# Residue replacements in a minibinder for a Thermosynechococcus helix-turn-helix protein

The target is a helix-turn-helix domain-containing protein from an unclassified Thermosynechococcus, possibly a single domain of it.

Target sequence: MARPLVLTITESSEELQRRLQHETNARQQERLQMLYWLKQGLVHSCPQIAQLLHCNESSITRWLNAYRQGGLQQLLAVKTPPEPHPPNSDGTVAGTPTRPQRV

Starting binder: SREFLRRLIKRFRKYGYDELADKIEEMERKRKPSESPKRFYLRVFTYAAEYIARAGSPDEPALMDFLRNEMAAERRAIAAQQ

Structure prediction before any mutation:
């Protein structure tokens, strides 16, 4: 049984649409698109959103949690999934700057 | 692909949603060359889904299922091209 998706979206549909229209970053567009669909009642579950955007369901869960914690600003600040590493292993090629870090 | 749009338009006309089909054709004519296919098709999906939901017809569940399935398939196809 899929859990019901419960989310209160405080932005108006007009604000979300305006942000969608002006957003140029493809990843941010998808997050705004998800929120607009939820605001308008067009989607009802994380698996459904993941299929429509062709992304991992875990990414959808993470985006929704960020929105719940800090609203639109925190949702739009979520980074792509981090690369697994620390320091330690160094995957550099010749001439590459210090590797992106973290773990 | 353009086949995605043609399938949507054909199905919507079959169900008597000619106004929606006409709007999708207008959106395609007005699409800017700089807009990516992924972004454009999300706009089309969103418009169509809202239209179907507001229409309130007994065909809504079937049309929404069709629309969602076509959008999911097109997103997979776009991802596979890269």
């Amino acid at each position: 049984m899929a859990r019901p998706l419960v989310l209160t979206i405080t932005e108006s549909s007009e604000e979300l649409q305006r942000r969608l229209q002006h957003e140029t970053n493809a990843r941010q567009q998808e997050r705004l698109q998800m929120l607009y669909w939820l605001k308008q009642g067009l989607v009802h579950s994380c698996p459904q959103i993941a299929q429509l955007l062709h992304c991992n369901e875990s990414s959808i869960t993470r985006w929704l949690n960020a929105y719940r914690q800090g609203g639109l600003q925190q949702l739009l600040a979520v980074k792509t999934p981090p690369e697994p590493h620390p320091p330690n292993s160094d995957g550099t090629v010749a001439g590459t700057p210090t590797r992106p870090q973290r773990v | 692909s353009r086949e995605f749009l043609r399938r949507l338009i054909k199905r919507f006309r079959k169900y008597g949603y000619d106004e929606l089909a006409d709007k999708i054709e207008e959106m395609e004519r007005k699409r800017k060359p700089s807009e990516s296919p992924k972004r454009f098709y999300l706009r089309v999906f969103t418009y169509a889904a809202e239209y179907i939901a507001r229409a309130g017809s007994p065909d809504e569940p079937a049309l929404m299922d069709f629309l969602r399935n076509e959008m999911a398939a097109e997103r997979r196809a776009i991802a596979a091209q890269q």

All structures here, and every gain, loss or lack of change, are computed rather than measured.

## Trial 1: M64I

In the starting design, our first baseline, Met64 on helix 4 grazes target Leu42. Replacing it with isoleucine is predicted to destabilize the complex greatly. Ile64 still grazes that leucine, but the pose shifts, and hydrogen bonds from binder Arg39 to the target Leu20 backbone and from binder Glu50 to target Gln40 disappear. A stiffer, β-branched side chain may disturb how the helices sit.

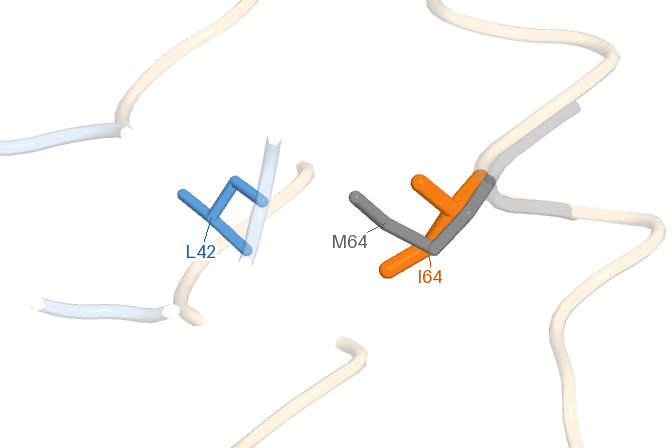
M64I near target Leu42, with the old binder laid onto the new pose, the old side chain gray, the new one orange and target residues blue. Dashes in these pictures mark polar contacts in a single prediction; the text counts only contacts that most of the models share.

## Trial 2: R68I

Binder Arg68, on helix 4, hydrogen-bonds to the target Leu42 backbone and rests against target Gln48. With isoleucine here, predicted affinity is essentially unchanged, and the baseline stays. Ile68 keeps the Gln48 contact but cannot form the hydrogen bond, which therefore seems dispensable.

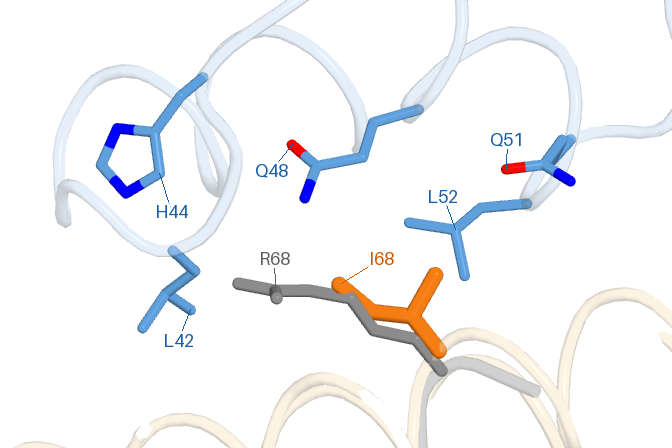
R68I with target Leu42, Gln48 and Leu52.

## Trial 3: A49L and R75Y

Binder Ala49, on helix 3, sits against target Leu42. Arg75, on helix 4, forms a salt bridge with target Glu30 and both touches target Leu53 and hydrogen-bonds to its backbone. The double replacement is expected to be a much weaker binder. Leu49 keeps its partner, Tyr75 meets target His54 instead, and binder Arg68 and Ala72 lose their contacts. The added bulk may displace helix 4, though neither replacement can be blamed separately.

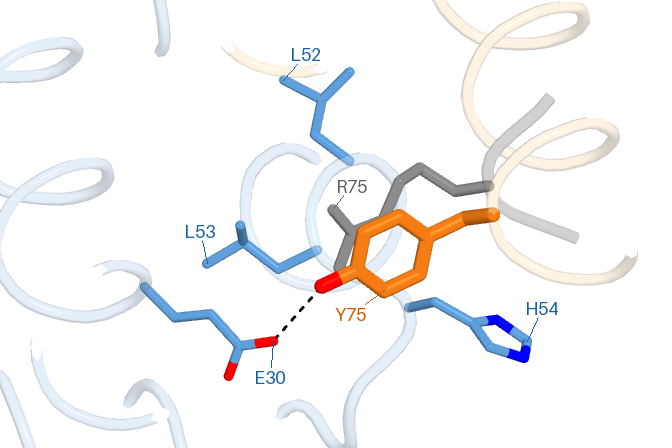
R75Y with target Glu30, Leu53 and His54.

## Trial 4: F45I

Binder Phe45, on helix 3, lies against target Trp37 and Leu52. Predicted affinity falls sharply with isoleucine, and no reliable pose emerges. Being hydrophobic is apparently not enough: the patch probably needs the reach and flat face of the ring.

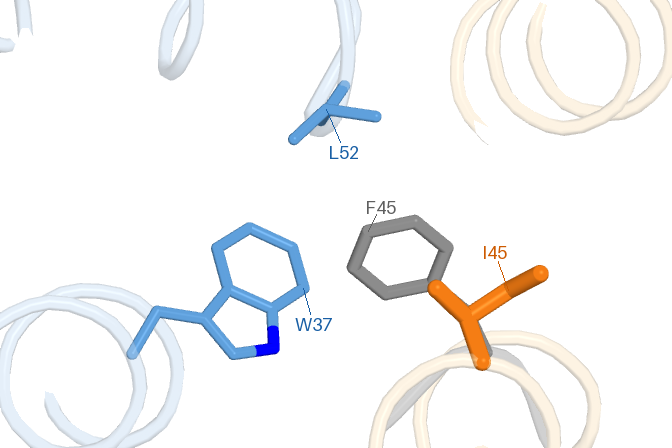
F45I laid onto the earlier design's pose, with target Trp37 and Leu52.

## Trial 5: A49L and E50R

On binder helix 3, Ala49 touches target Leu42, while Glu50 hydrogen-bonds to target Tyr36 and Gln40 and lies against Tyr36 and Leu42. Together, these replacements are predicted to destabilize the complex severely. The binder's placement becomes uncertain. Arginine cannot accept hydrogen bonds as glutamate does, and leucine may crowd its neighbors; either could contribute.

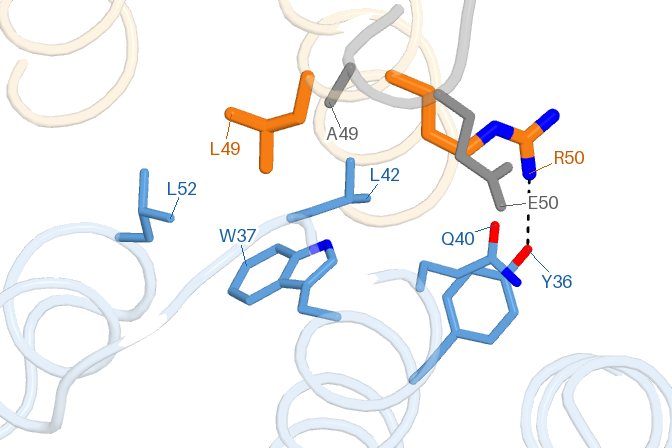
E50R and A49L with target Tyr36, Gln40 and Leu42.

## Trial 6: Q81N

Gln81, near the end of binder helix 4, has no persistent target contact. Shortening it to asparagine leaves predicted affinity about level, and the replacement is not kept. Asn81 also makes no lasting contact, which probably explains the indifference.

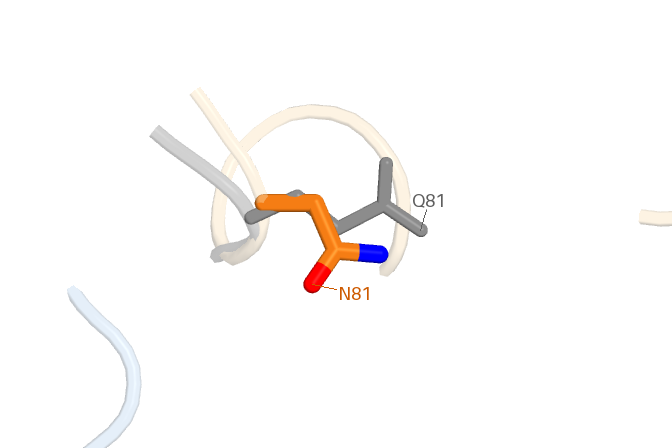
Q81N, with no target residue close enough to draw.

## Trial 7: R68Y and R75K

Binder Arg68 contacts target Leu42 and Gln48, and Arg75 engages target Glu30 and Leu53. This pair of replacements is expected to reduce affinity. Tyr68 preserves the old contacts and adds target Leu52, while Lys75 touches only target His54. Keeping a positive charge does not preserve the salt bridge, but the cause of the decline is not isolated.

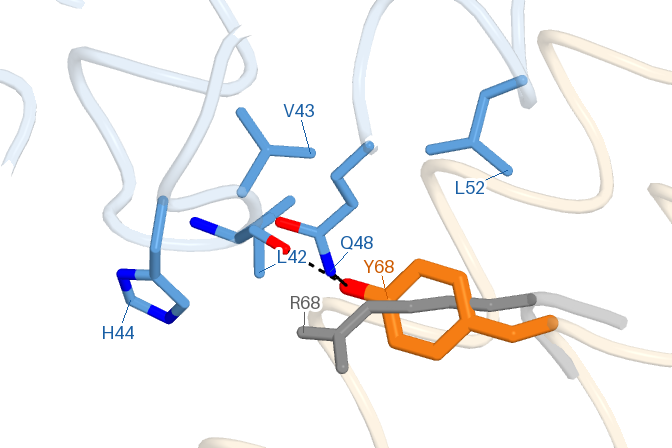
R68Y with target Leu42, Gln48 and Leu52.

## Trial 8: Y17M

Tyr17 sits in a binder loop, without lasting target contact. With methionine, predicted affinity rises, and this design becomes the baseline. Met17 makes no steady contact either, so direct interactions do not explain the gain; an effect on the binder's own fold is possible.

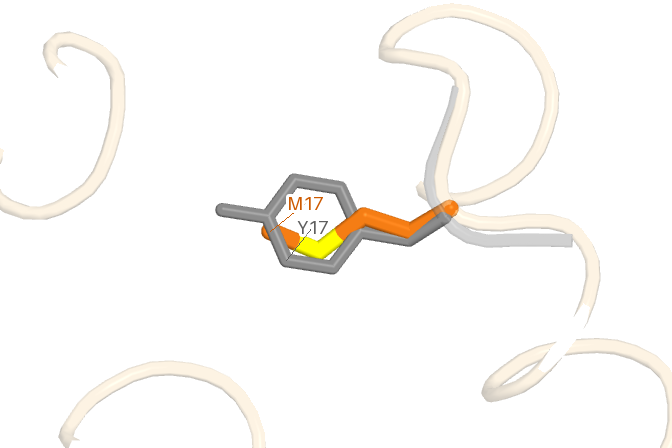
Y17M, with no target residue within drawing range.

## Trial 9: A72V

Binder Ala72, on helix 4, touches target Gln51. Valine is predicted to stabilize the complex and joins Y17M in the baseline. Val72 reaches target Leu52 as well as Gln51, although binder Arg68 and Arg76 lose their packing against target Leu52 and His54, respectively. The extra methyl groups plausibly fill a small hydrophobic gap.

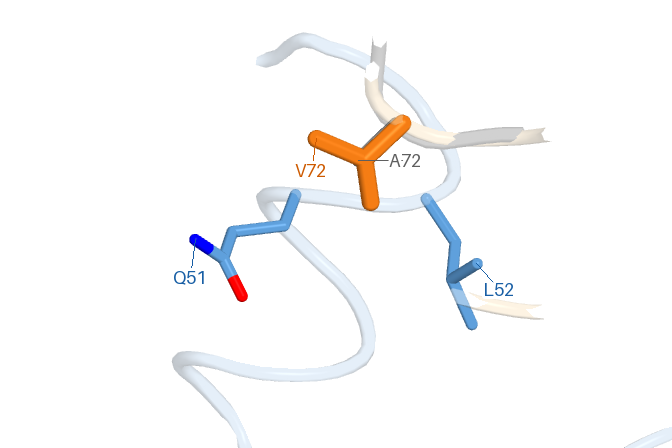
A72V with target Gln51 and Leu52.

## Trial 10: F45D

Aspartate replaces the binder's Phe45, whose ring contacts target Trp37 and Leu52. The variant is expected to be a far weaker binder. As with isoleucine, no dependable pose is found. Aspartate removes the ring and brings a charge to a nonpolar patch, where shedding water is likely costly.

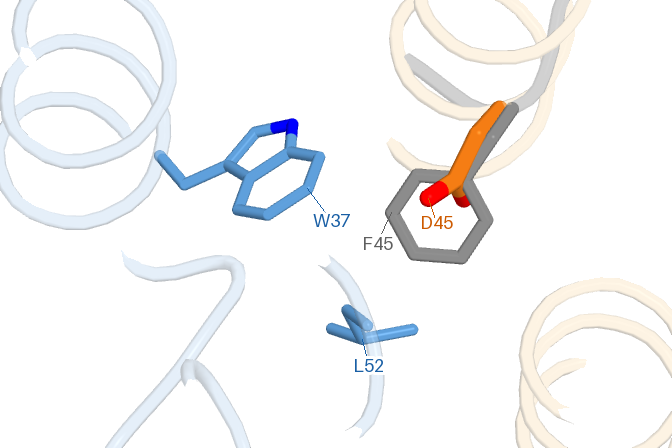
F45D laid onto the earlier design's pose, with target Trp37 and Leu52.

## Trial 11: E50Y

Binder Glu50 hydrogen-bonds to target Tyr36 and Gln40 and touches target Leu42. Tyrosine here is expected to reduce affinity greatly. The pose shifts, and Tyr50 merely rests against Gln40, without the hydrogen bonds. Taken with the arginine variant, this suggests that the site prefers a compact hydrogen-bond acceptor.

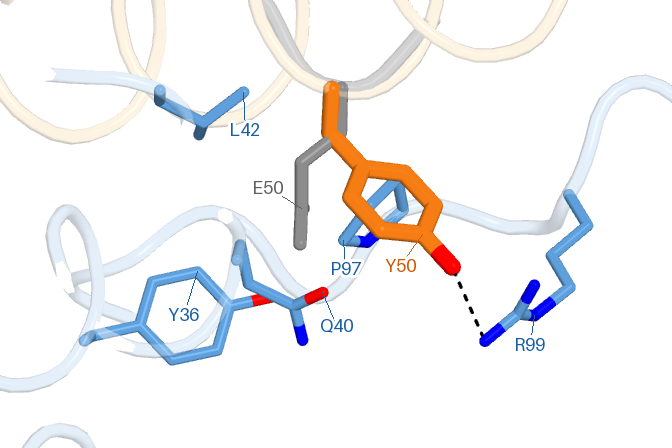
E50Y with target Tyr36, Gln40 and Leu42, the old binder laid onto the new pose.

## Trial 12: T46S and A79L

Thr46, on binder helix 3, hydrogen-bonds to target Gln33 and Trp37 and lies against Tyr36; Ala79, on helix 4, touches target His54. Predicted affinity falls steeply for the pair. No convincing pose remains. Serine keeps the hydroxyl but lacks the methyl that may orient it, while leucine may crowd His54, and the two effects cannot be separated.

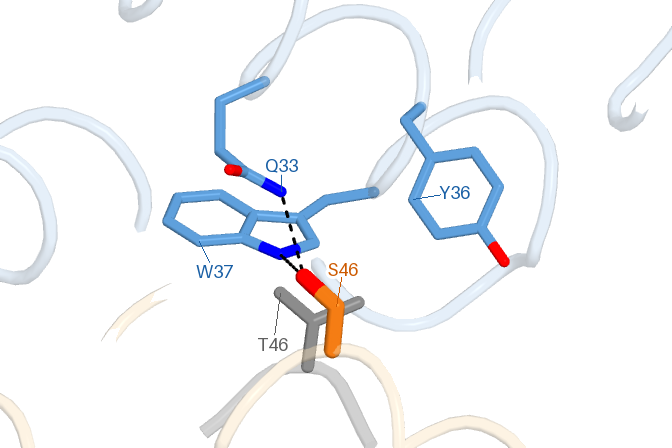
T46S with target Gln33, Tyr36 and Trp37.

## Trial 13: R39M

Binder Arg39, on helix 3, hydrogen-bonds to the backbone of target Leu20, Gln21 and Glu23 and lies along Gln29. Methionine is predicted to destabilize the complex substantially. Met39 retains only the Gln29 contact. The likely missing piece is the guanidinium group, well suited to capping the exposed carbonyls where a target helix ends.

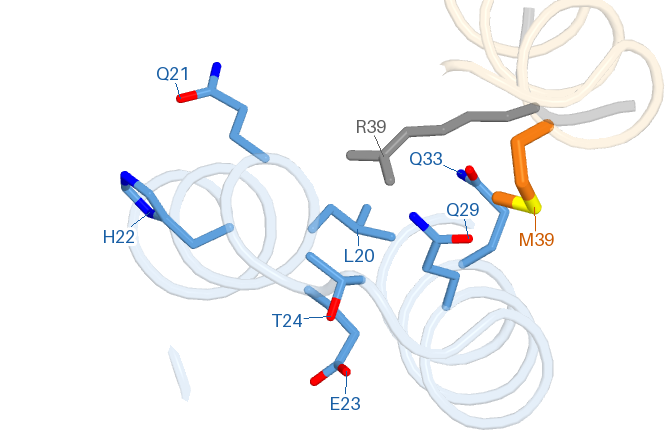
R39M with target Leu20, Gln21, Glu23 and Gln29.

## Trial 14: A49G and R76Y

Binder Ala49 sits against target Leu42, and Arg76, on helix 4, brushes target His54. The combination is expected to be a weaker binder. Tyr76 meets His54 more fully, but Gly49 only skims Leu42, and binder Arg75 stops packing against target Leu53. Glycine may also loosen helix 3, though its share is unknown.

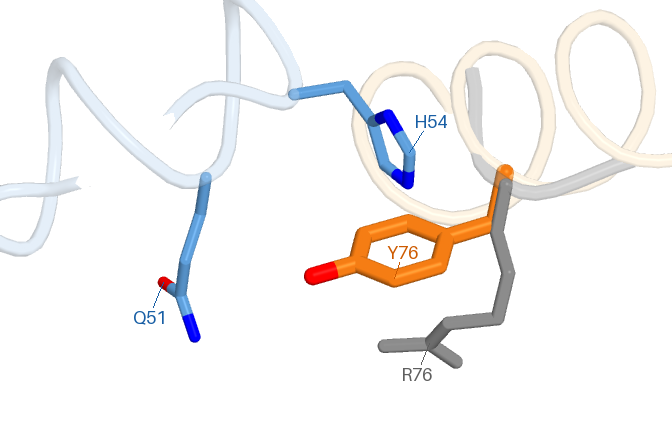
R76Y with target Gln51 and His54.

## Trial 15: V72L

Binder Val72 nestles against target Gln51 and Leu52. On moving to leucine, predicted affinity falls a long way. Leu72 keeps both partners, but binder Arg75 no longer packs against target Leu53. The space seems to suit valine, with alanine underfilling it and leucine perhaps pushing helix 4 outward.

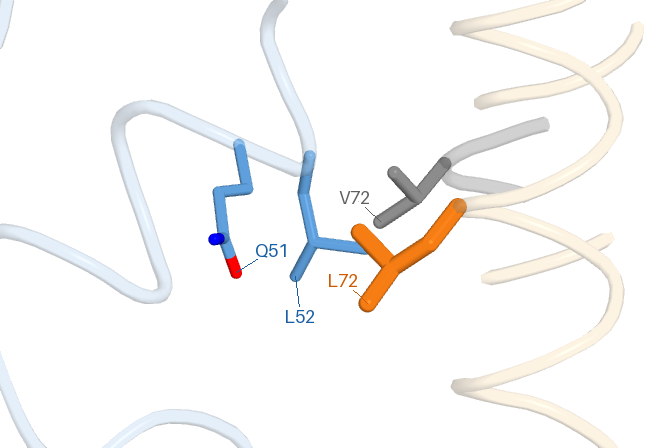
V72L with target Gln51 and Leu52.

## Trial 16: D22N and R75S

Asp22, on binder helix 2, has no lasting target contact. Binder Arg75 pairs with target Glu30, hydrogen-bonds to the backbone of target Leu52 and Leu53, and touches Leu53. These replacements are expected to enhance affinity, and both enter the baseline. Asn22 remains out of contact, and Ser75 keeps only the Leu52 hydrogen bond. Binder Lys38 now touches target Leu53 and bonds to its backbone, while binder Arg76 settles against target His54. Serine may leave room for Lys38 that tyrosine and lysine did not, but D22N could also contribute.

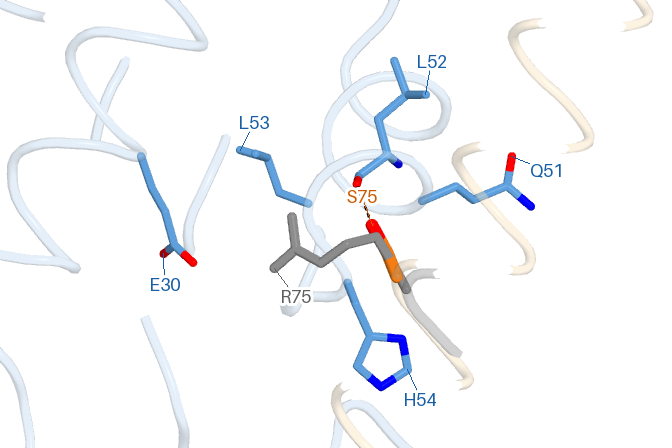
R75S with target Glu30, Leu52, Leu53 and His54.

## The resulting design

The best design carries Y17M, D22N, A72V and R75S and is expected to be a much stronger binder than the start. In its confidently modelled interface, binder Lys38 supplies the salt bridge to target Glu30, though it also lies near the like charge of target Arg102.

Final sequence: SREFLRRLIKRFRKYGMDELANKIEEMERKRKPSESPKRFYLRVFTYAAEYIARAGSPDEPALMDFLRNEMVAESRAIAAQQ

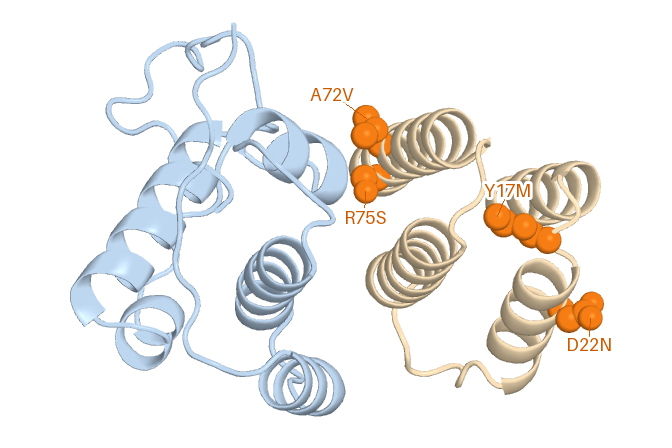
The final complex, with the target pale blue, the binder pale orange and side chains that differ from the start as orange spheres.

## What this target wants from a binder

On binder helix 3, the predictions favor arginine at 39 for the target backbone around Leu20 to Glu23, an aromatic ring at 45 for target Trp37 and Leu52, and glutamate at 50 for target Tyr36 and Gln40. Binder Thr46 and Ala49 look worth keeping, although they were changed only in pairs. Binder Leu42 and Met71, never varied, add hydrophobic contact around target Trp37, Leu52 and Leu53.

On helix 4, they favor methionine over isoleucine at 64, valine at 72 and, more tentatively, serine at 75, with Lys38 from helix 3 serving target Glu30. Positions 68 and 81 tolerate the single replacements tried. Away from the interface, Met17 is favored, as is Asn22 alongside Ser75.

The predictions argue against removing the ring at 45, giving up the hydrogen bonds at 39 or 50, and going as large as leucine at 72.